User: The target is protein-tyrosine-phosphatase.

Target sequence: MKRVLFVCLGNICRSPTAHSVFRQLAAEQGLSLEIESAGTSASHKGEPPDPRSVRTGNAAGYQFDGIRSRPVQPNDFVYYDLILAMDKQNLADLTERCPVELQHKLRLLMSYHPDFKKHQEVPDPYYGGSKGFELVLKLIEQSCQHLLRQLAQQQDALLDSREESV

Starting binder: QMTDEEFIWRYNRYPDLVRRPHPAPPPNGDGPAADAFYARARRRIEEEVRRLDARDRRRGRTFPFR

Backbone model:
Amino acid sequence: MKRVLFVCLGNICRSPTAHSVFRQLAAEQGLSLEIESAGTSASHKGEPPDPRSVRTGNAAGYQFDGIRSRPVQPNDFVYYDLILAMDKQNLADLTERCPVELQHKLRLLMSYHPDFKKHQEVPDPYYGGSKGFELVLKLIEQSCQHLLRQLAQQQDALLDSREESV
Amino acid sequence: QMTDEEFIWRYNRYPDLVRRPHPAPPPNGDGPAADAFYARARRRIEEEVRRLDARDRRRGRTFPFR
């Protein structure tokens, strides 16, 4: 079972949206994953997601139940198999904290997006208005769809290998 | 006159702006008062984005390989 952690600065806008989207997509495909989110900062610890992110996500059918901001902890680098940063600053902050031998787990979420060459980051939507939050949701959805397909293919390949044990 | 999408991409080019502490919104974090607050805050940040864009244009060429 894969364990996935989504990370942004405050864990109130972008990484809660990715958390909500990915857990629903995984459930819809029957893929058993452990999914969490965290922030590189503790400044919002314990807070629910930003109401504007929740409103935008709810309108698209995603639920934010149980999601609360928490900071990244040292054990997260050991426990999670894949750690997905929203932007380059998030990735740099994680890399600084992560043991060298575990840094292979760290990636930009957008690296799974077909437009990665053009846009390498999930932008901060704070001042972006309703269309800014919608854009962020769309980028996250598209990235998560491609990620989920890749993980599902890996699971199928592993299963086929076990059945062909000769 | 930036669209939301144009603003988002231009604003996020400047990490020093993105990392600034956000001003506290009104107590009712949804509704007309919150909308007015965010609209005013957005306009101030748009002015800063325009200044930084103009500065970068004066410093650099517009060729794609800079």

Advisor: All structures and binding effects here are model predictions, so experiments might show something different.

User: Rank I8→Q, N12→W and I45→L together against the starting binder: which binds more strongly?

Advisor: The starting binder, by a wide predicted margin. Its first helix sets I8 against target P123, P125, G128 and G132, and N12 hydrogen-bonds to the target's D124 backbone. On the third helix, I45 meets target Y127. The variant cannot be placed reliably, and no replacement can be singled out.

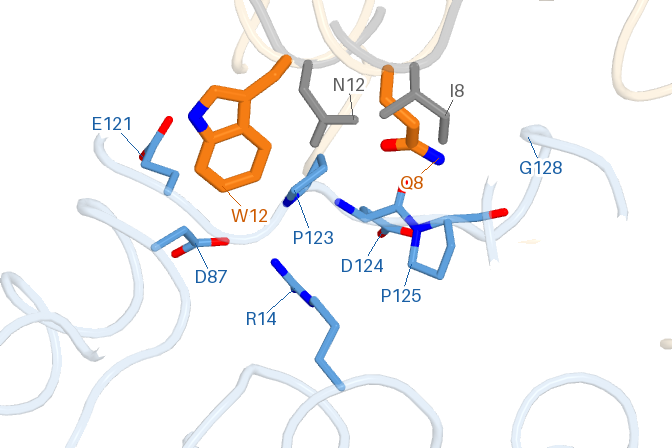
I8→Q and N12→W overlaid on the earlier pose near target P123, D124 and P125, with old side chains gray, new ones orange and target residues blue. Dashes in these pictures mark polar contacts in a single prediction; the description keeps to bonds found in a majority of the models.

User: Is W9→Y with N12→Y and P23→F a gain or a loss?

Advisor: A predicted loss. The smaller ring at binder position 9 keeps target H119 and L135 but loses P123 and L139. Y12 trades the backbone hydrogen bond to target D124 for bonds to R14 and D87. In the binder's loop, F23 touches target Y127 but lacks proline's backbone bond to Y126. The new contacts apparently fail to repay the old.

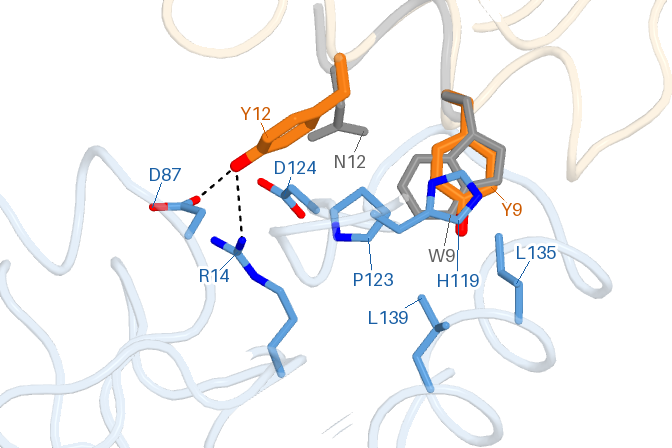
N12→Y and W9→Y with target R14, D87, H119, P123, D124, L135 and L139.

User: Does combining I8→Y, Y11→V and P23→L raise affinity?

Advisor: No, predicted affinity falls sharply, and no dependable pose emerges. A large ring may crowd binder position 8, while valine removes the Y11 ring that lay against target Y127. Neither effect can be separated from the loop replacement.

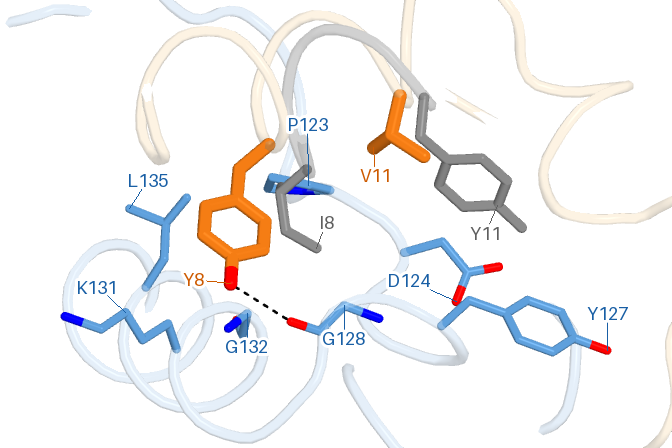
I8→Y and Y11→V near target P123, Y127, G128 and G132.

User: Is Y38→S bad news for binding?

Advisor: Yes, predicted binding suffers. Y38, on the binder's third helix, rests against target R52 and Y126, whereas serine only grazes R52. Binder D4 also loses its hydrogen bond to the target's K131 backbone. Serine is probably too small to cover the flat faces of arginine and tyrosine.

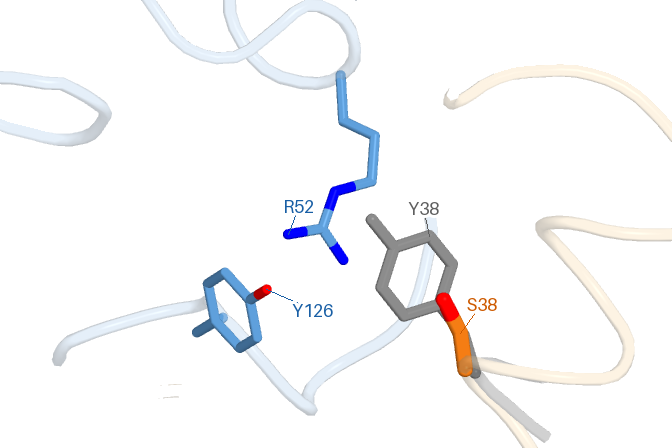
Y38→S beside target R52 and Y126.

User: Which ranks higher, P23→N or the baseline?

Advisor: Neither; they look equivalent in the predictions. The loop loses its backbone bond to target Y126, and N23 just brushes Y127. The binder repositions, with Y11 gaining hydrogen bonds to the backbone of target D124, Y126 and Y127, while binder D4 and F7 lose contacts. These changes may cancel out.

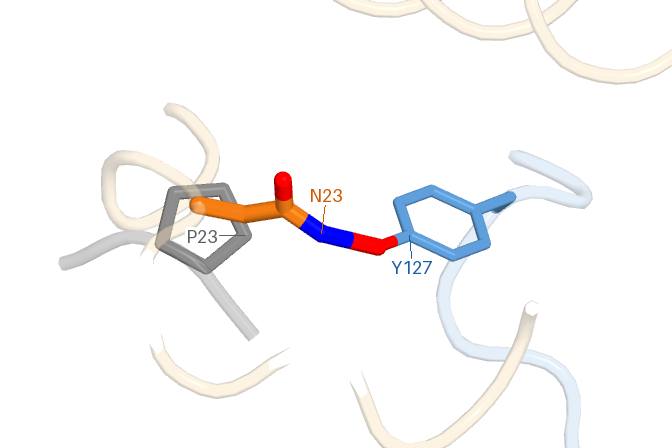
P23→N beside target Y127.

User: Is N28→G a gain or a loss?

Advisor: A predicted gain, and it becomes the baseline. Neither residue at this binder loop position holds a lasting contact with the target, and binder R19 even loses its hydrogen bond to target Q89. The contacts do not explain the gain, though glycine might let the loop bend more comfortably.

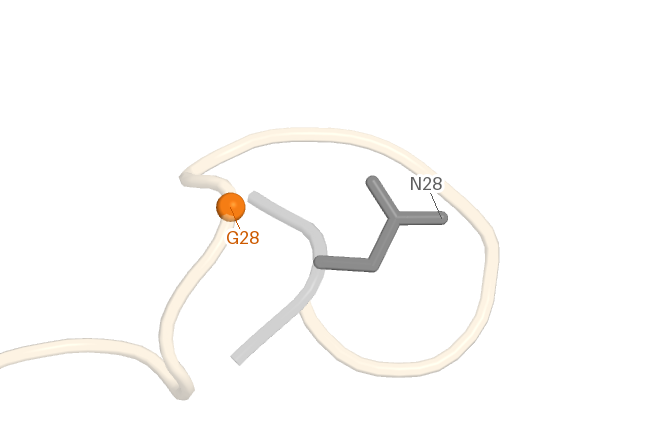
N28→G, with no target residue close enough to draw.

User: Does Y38→W improve affinity?

Advisor: No, predicted affinity is about unchanged, so tyrosine stays. Tryptophan keeps target R52 and Y126 and also reaches Y127, while binder R42 stops resting against Y127. The larger ring seems to do the same job.

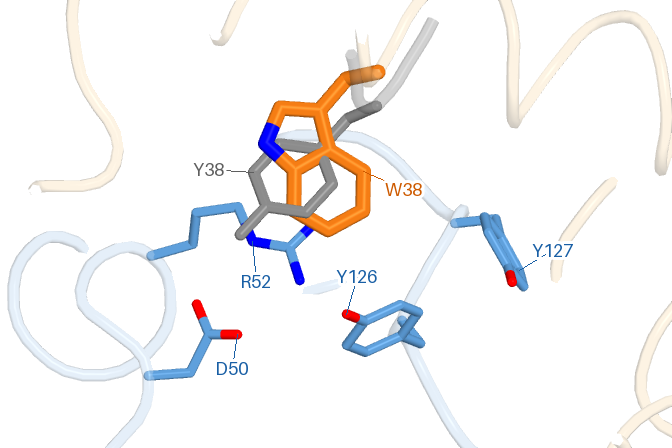
Y38→W with target R52, Y126 and Y127.

User: Does I8→R hurt?

Advisor: Yes, predicted binding weakens. Arginine hydrogen-bonds to the target's G128 backbone but gives up P123 and P125. The binder settles differently, making new loop contacts with target S43 and H44, while its W9 leaves H119 and P123. A long, charged side chain probably fits this surface of prolines and glycines poorly.

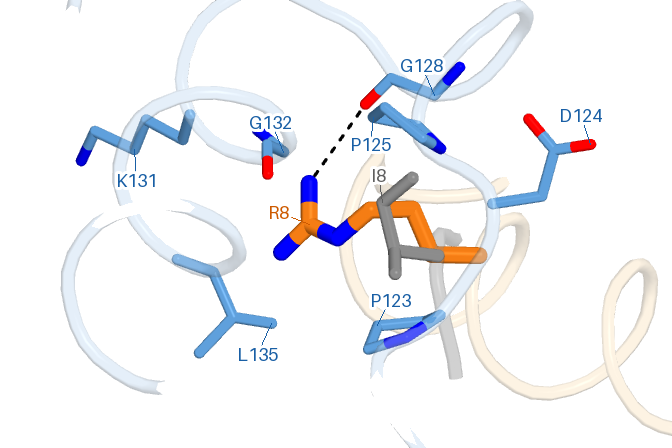
I8→R near target P123, P125, G128 and G132.

User: How do Y11→F, R42→D and R66→W together rank against the baseline?

Advisor: The baseline is predicted to bind far more strongly, and the variant has no trustworthy pose. Binder Y11 and R42 both lie against target Y127, with R42 also hydrogen-bonding to its backbone. The terminal R66 only skims target K88 and Q120. Short, acidic aspartate is a plausible culprit, but this step does not isolate it.

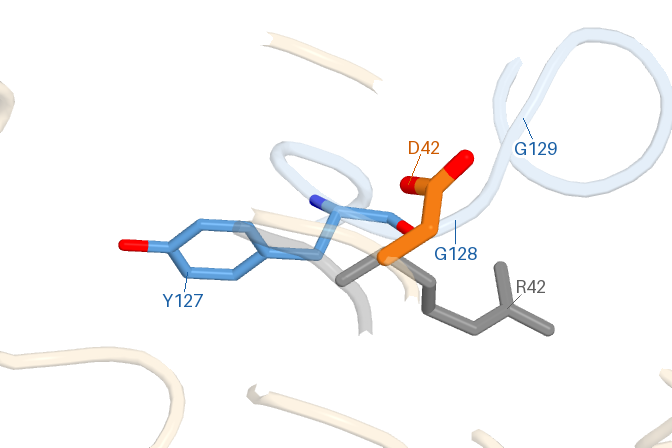
R42→D overlaid on the earlier pose near target Y127, G128 and G129.

User: Would you call Y38→H a gain or a loss?

Advisor: Neither; it is predicted to be a wash. Histidine retains target R52 and Y126 and adds a hydrogen bond to R52. With tyrosine, tryptophan and histidine comparable and serine weaker, the flat ring seems to be what counts.

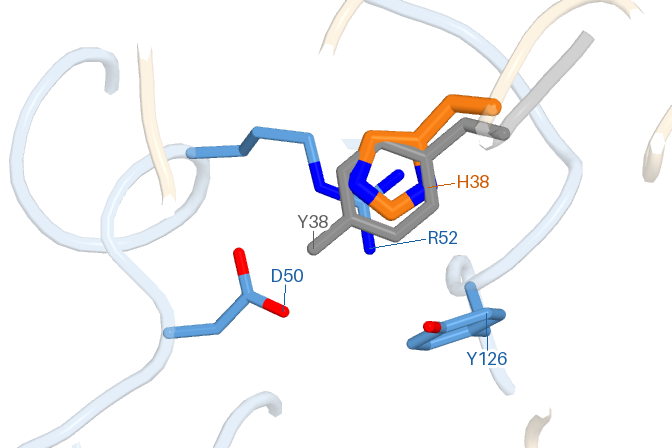
Y38→H with target D50, R52 and Y126.

User: Is R42→P an affinity-raising replacement?

Advisor: No, it greatly reduces predicted affinity. Proline hardly reaches target Y127 and loses arginine's hydrogen bond to that backbone. Binder F7 also leaves target G128, although E5 picks up L135. Proline may distort the third helix too, so the lost contacts need not be the whole cause.

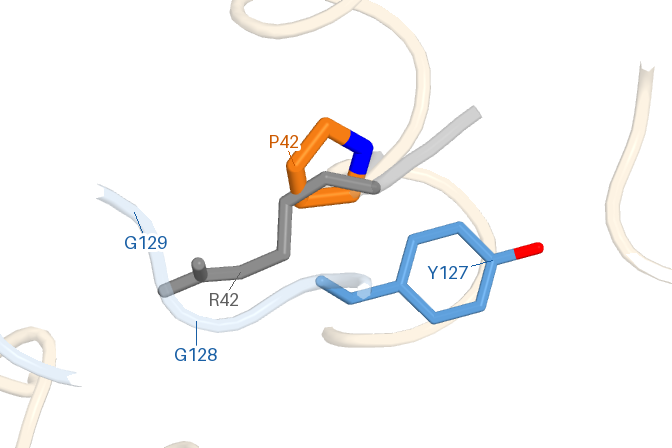
R42→P near target Y127, G128 and G129.

User: Is P23→V bad news?

Advisor: No, the prediction is neutral, and proline stays. Valine keeps the backbone bond to target Y126 and the baseline's contact with Y127. It adds a backbone bond to Y127, and binder R42 gains one to target G128. Extra hydrogen bonds bring no clear benefit here.

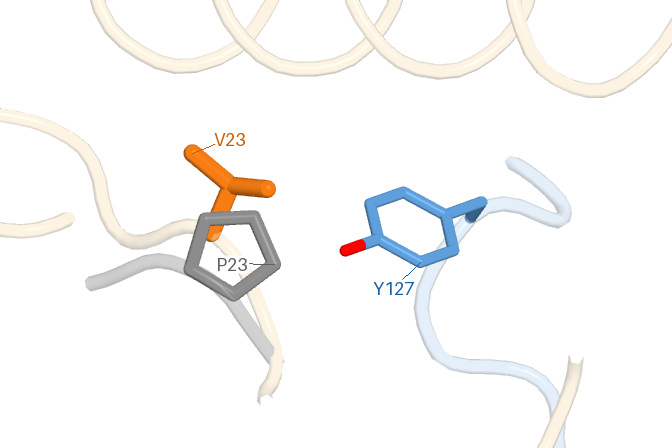
P23→V beside target Y127.

User: Which binds more strongly, H22→K or the baseline?

Advisor: The variant is predicted to be stronger and becomes the baseline. In the binder's loop, H22 hydrogen-bonds to target D124 and touches Y126. Lysine makes a salt bridge with D124 and lies along both Y126 and Y127, while binder I8 also gains contact with D124. Lysine probably suits the site by pairing a positive tip with a hydrocarbon stem that can rest against rings.

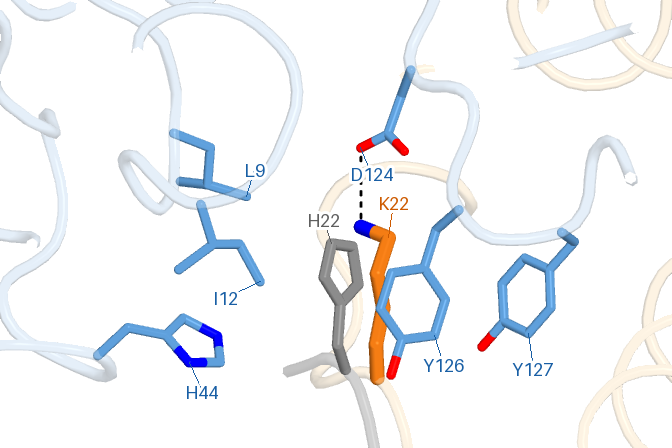
H22→K with target D124, Y126 and Y127.

User: Do G29→A, Y38→W and R66→W add up to a gain or a loss?

Advisor: A predicted gain, and all three enter the baseline. W38 covers target R52 and Y126 as tyrosine did. Binder G29 only grazed target P51, and neither A29 nor W66 holds a persistent target contact. Binder D30 loses its salt bridge with target R55, and I8 its contact with D124. The contacts leave the gain unexplained, and Y38→W alone was neutral earlier, so no single replacement earns the credit.

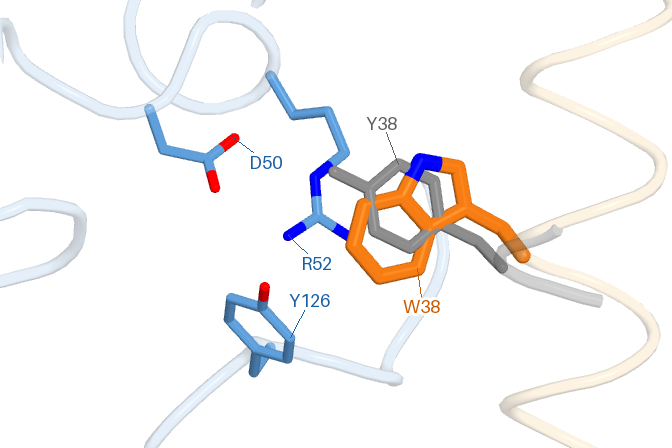
Y38→W with target D50, R52 and Y126.

User: Does I8→V increase affinity?

Advisor: No, predicted affinity barely moves, and isoleucine stays. Valine keeps target P123 and adds L135, while losing P125, G128 and G132. Set beside arginine, this suggests that compact, nonpolar character matters more than the exact contacts.

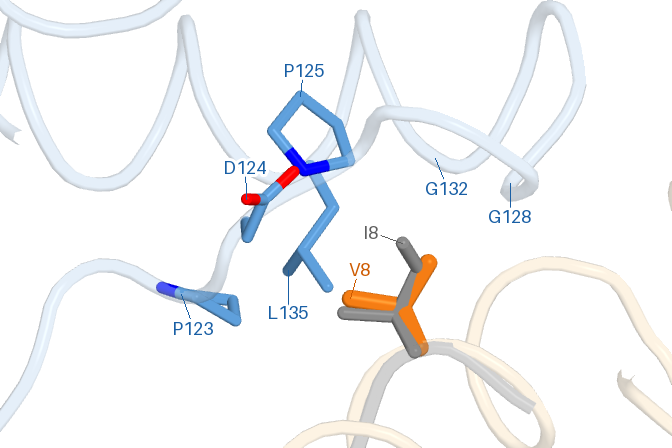
I8→V near target P123, P125, G128, G132 and L135.

User: Does Y11→P harm binding?

Advisor: Yes, predicted binding suffers badly, and the variant finds no reliable placement. Proline removes the ring that meets target Y127 and lacks the backbone NH needed for helical hydrogen bonding. Either could be responsible.

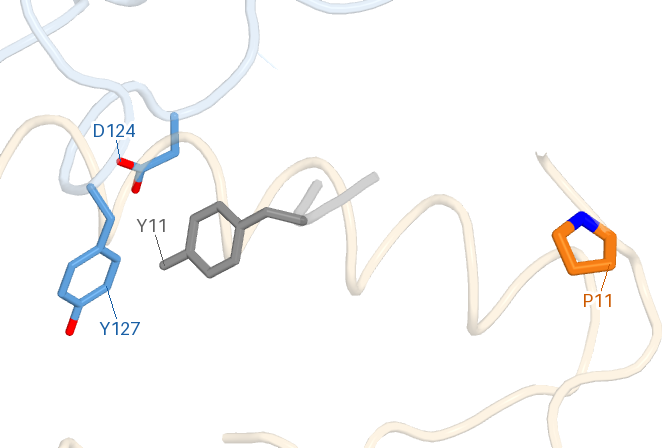
Y11→P overlaid on the earlier pose near target D124 and Y127.

User: Which design is best overall, and what does this target want?

Advisor: The best carries H22→K, N28→G, G29→A, Y38→W and R66→W. It is predicted to bind far better than the start, with a confidently modelled interface.

Final binder: QMTDEEFIWRYNRYPDLVRRPKPAPPPGADGPAADAFWARARRRIEEEVRRLDARDRRRGRTFPFW

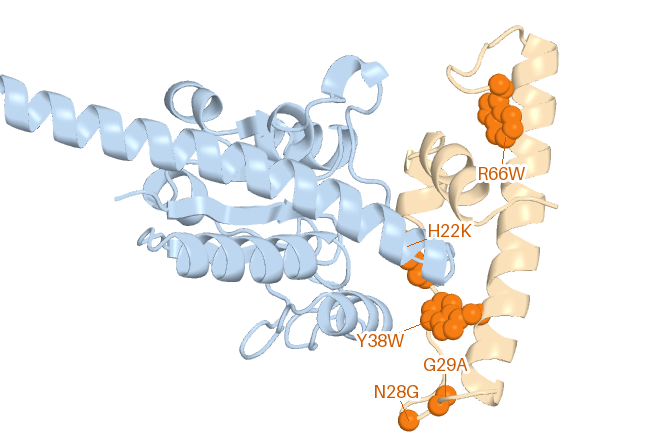
The whole final complex, with the target pale blue, the binder pale orange and side chains that differ from the start as orange spheres.

The predictions favor enclosing the target loop from P123 to G129, especially Y127, which binder F7, Y11, K22, P23, A41, R42 and I45 surround. They favor lysine at binder position 22 to pair with target D124, a compact nonpolar residue at 8 against P123, and an aromatic ring at 38 against R52 and Y126. Y11 and R42 are best kept. So, tentatively, are W9, against target H119, P123, L135 and L139, and N12, bonded to the D124 backbone, though these two change only in combinations.

Binder position 23 tolerates proline, valine or asparagine, and glycine is favored at 28 despite lying off the interface. The predictions disfavor arginine at 8, serine at 38 and, most strongly, proline at helical positions 11 and 42.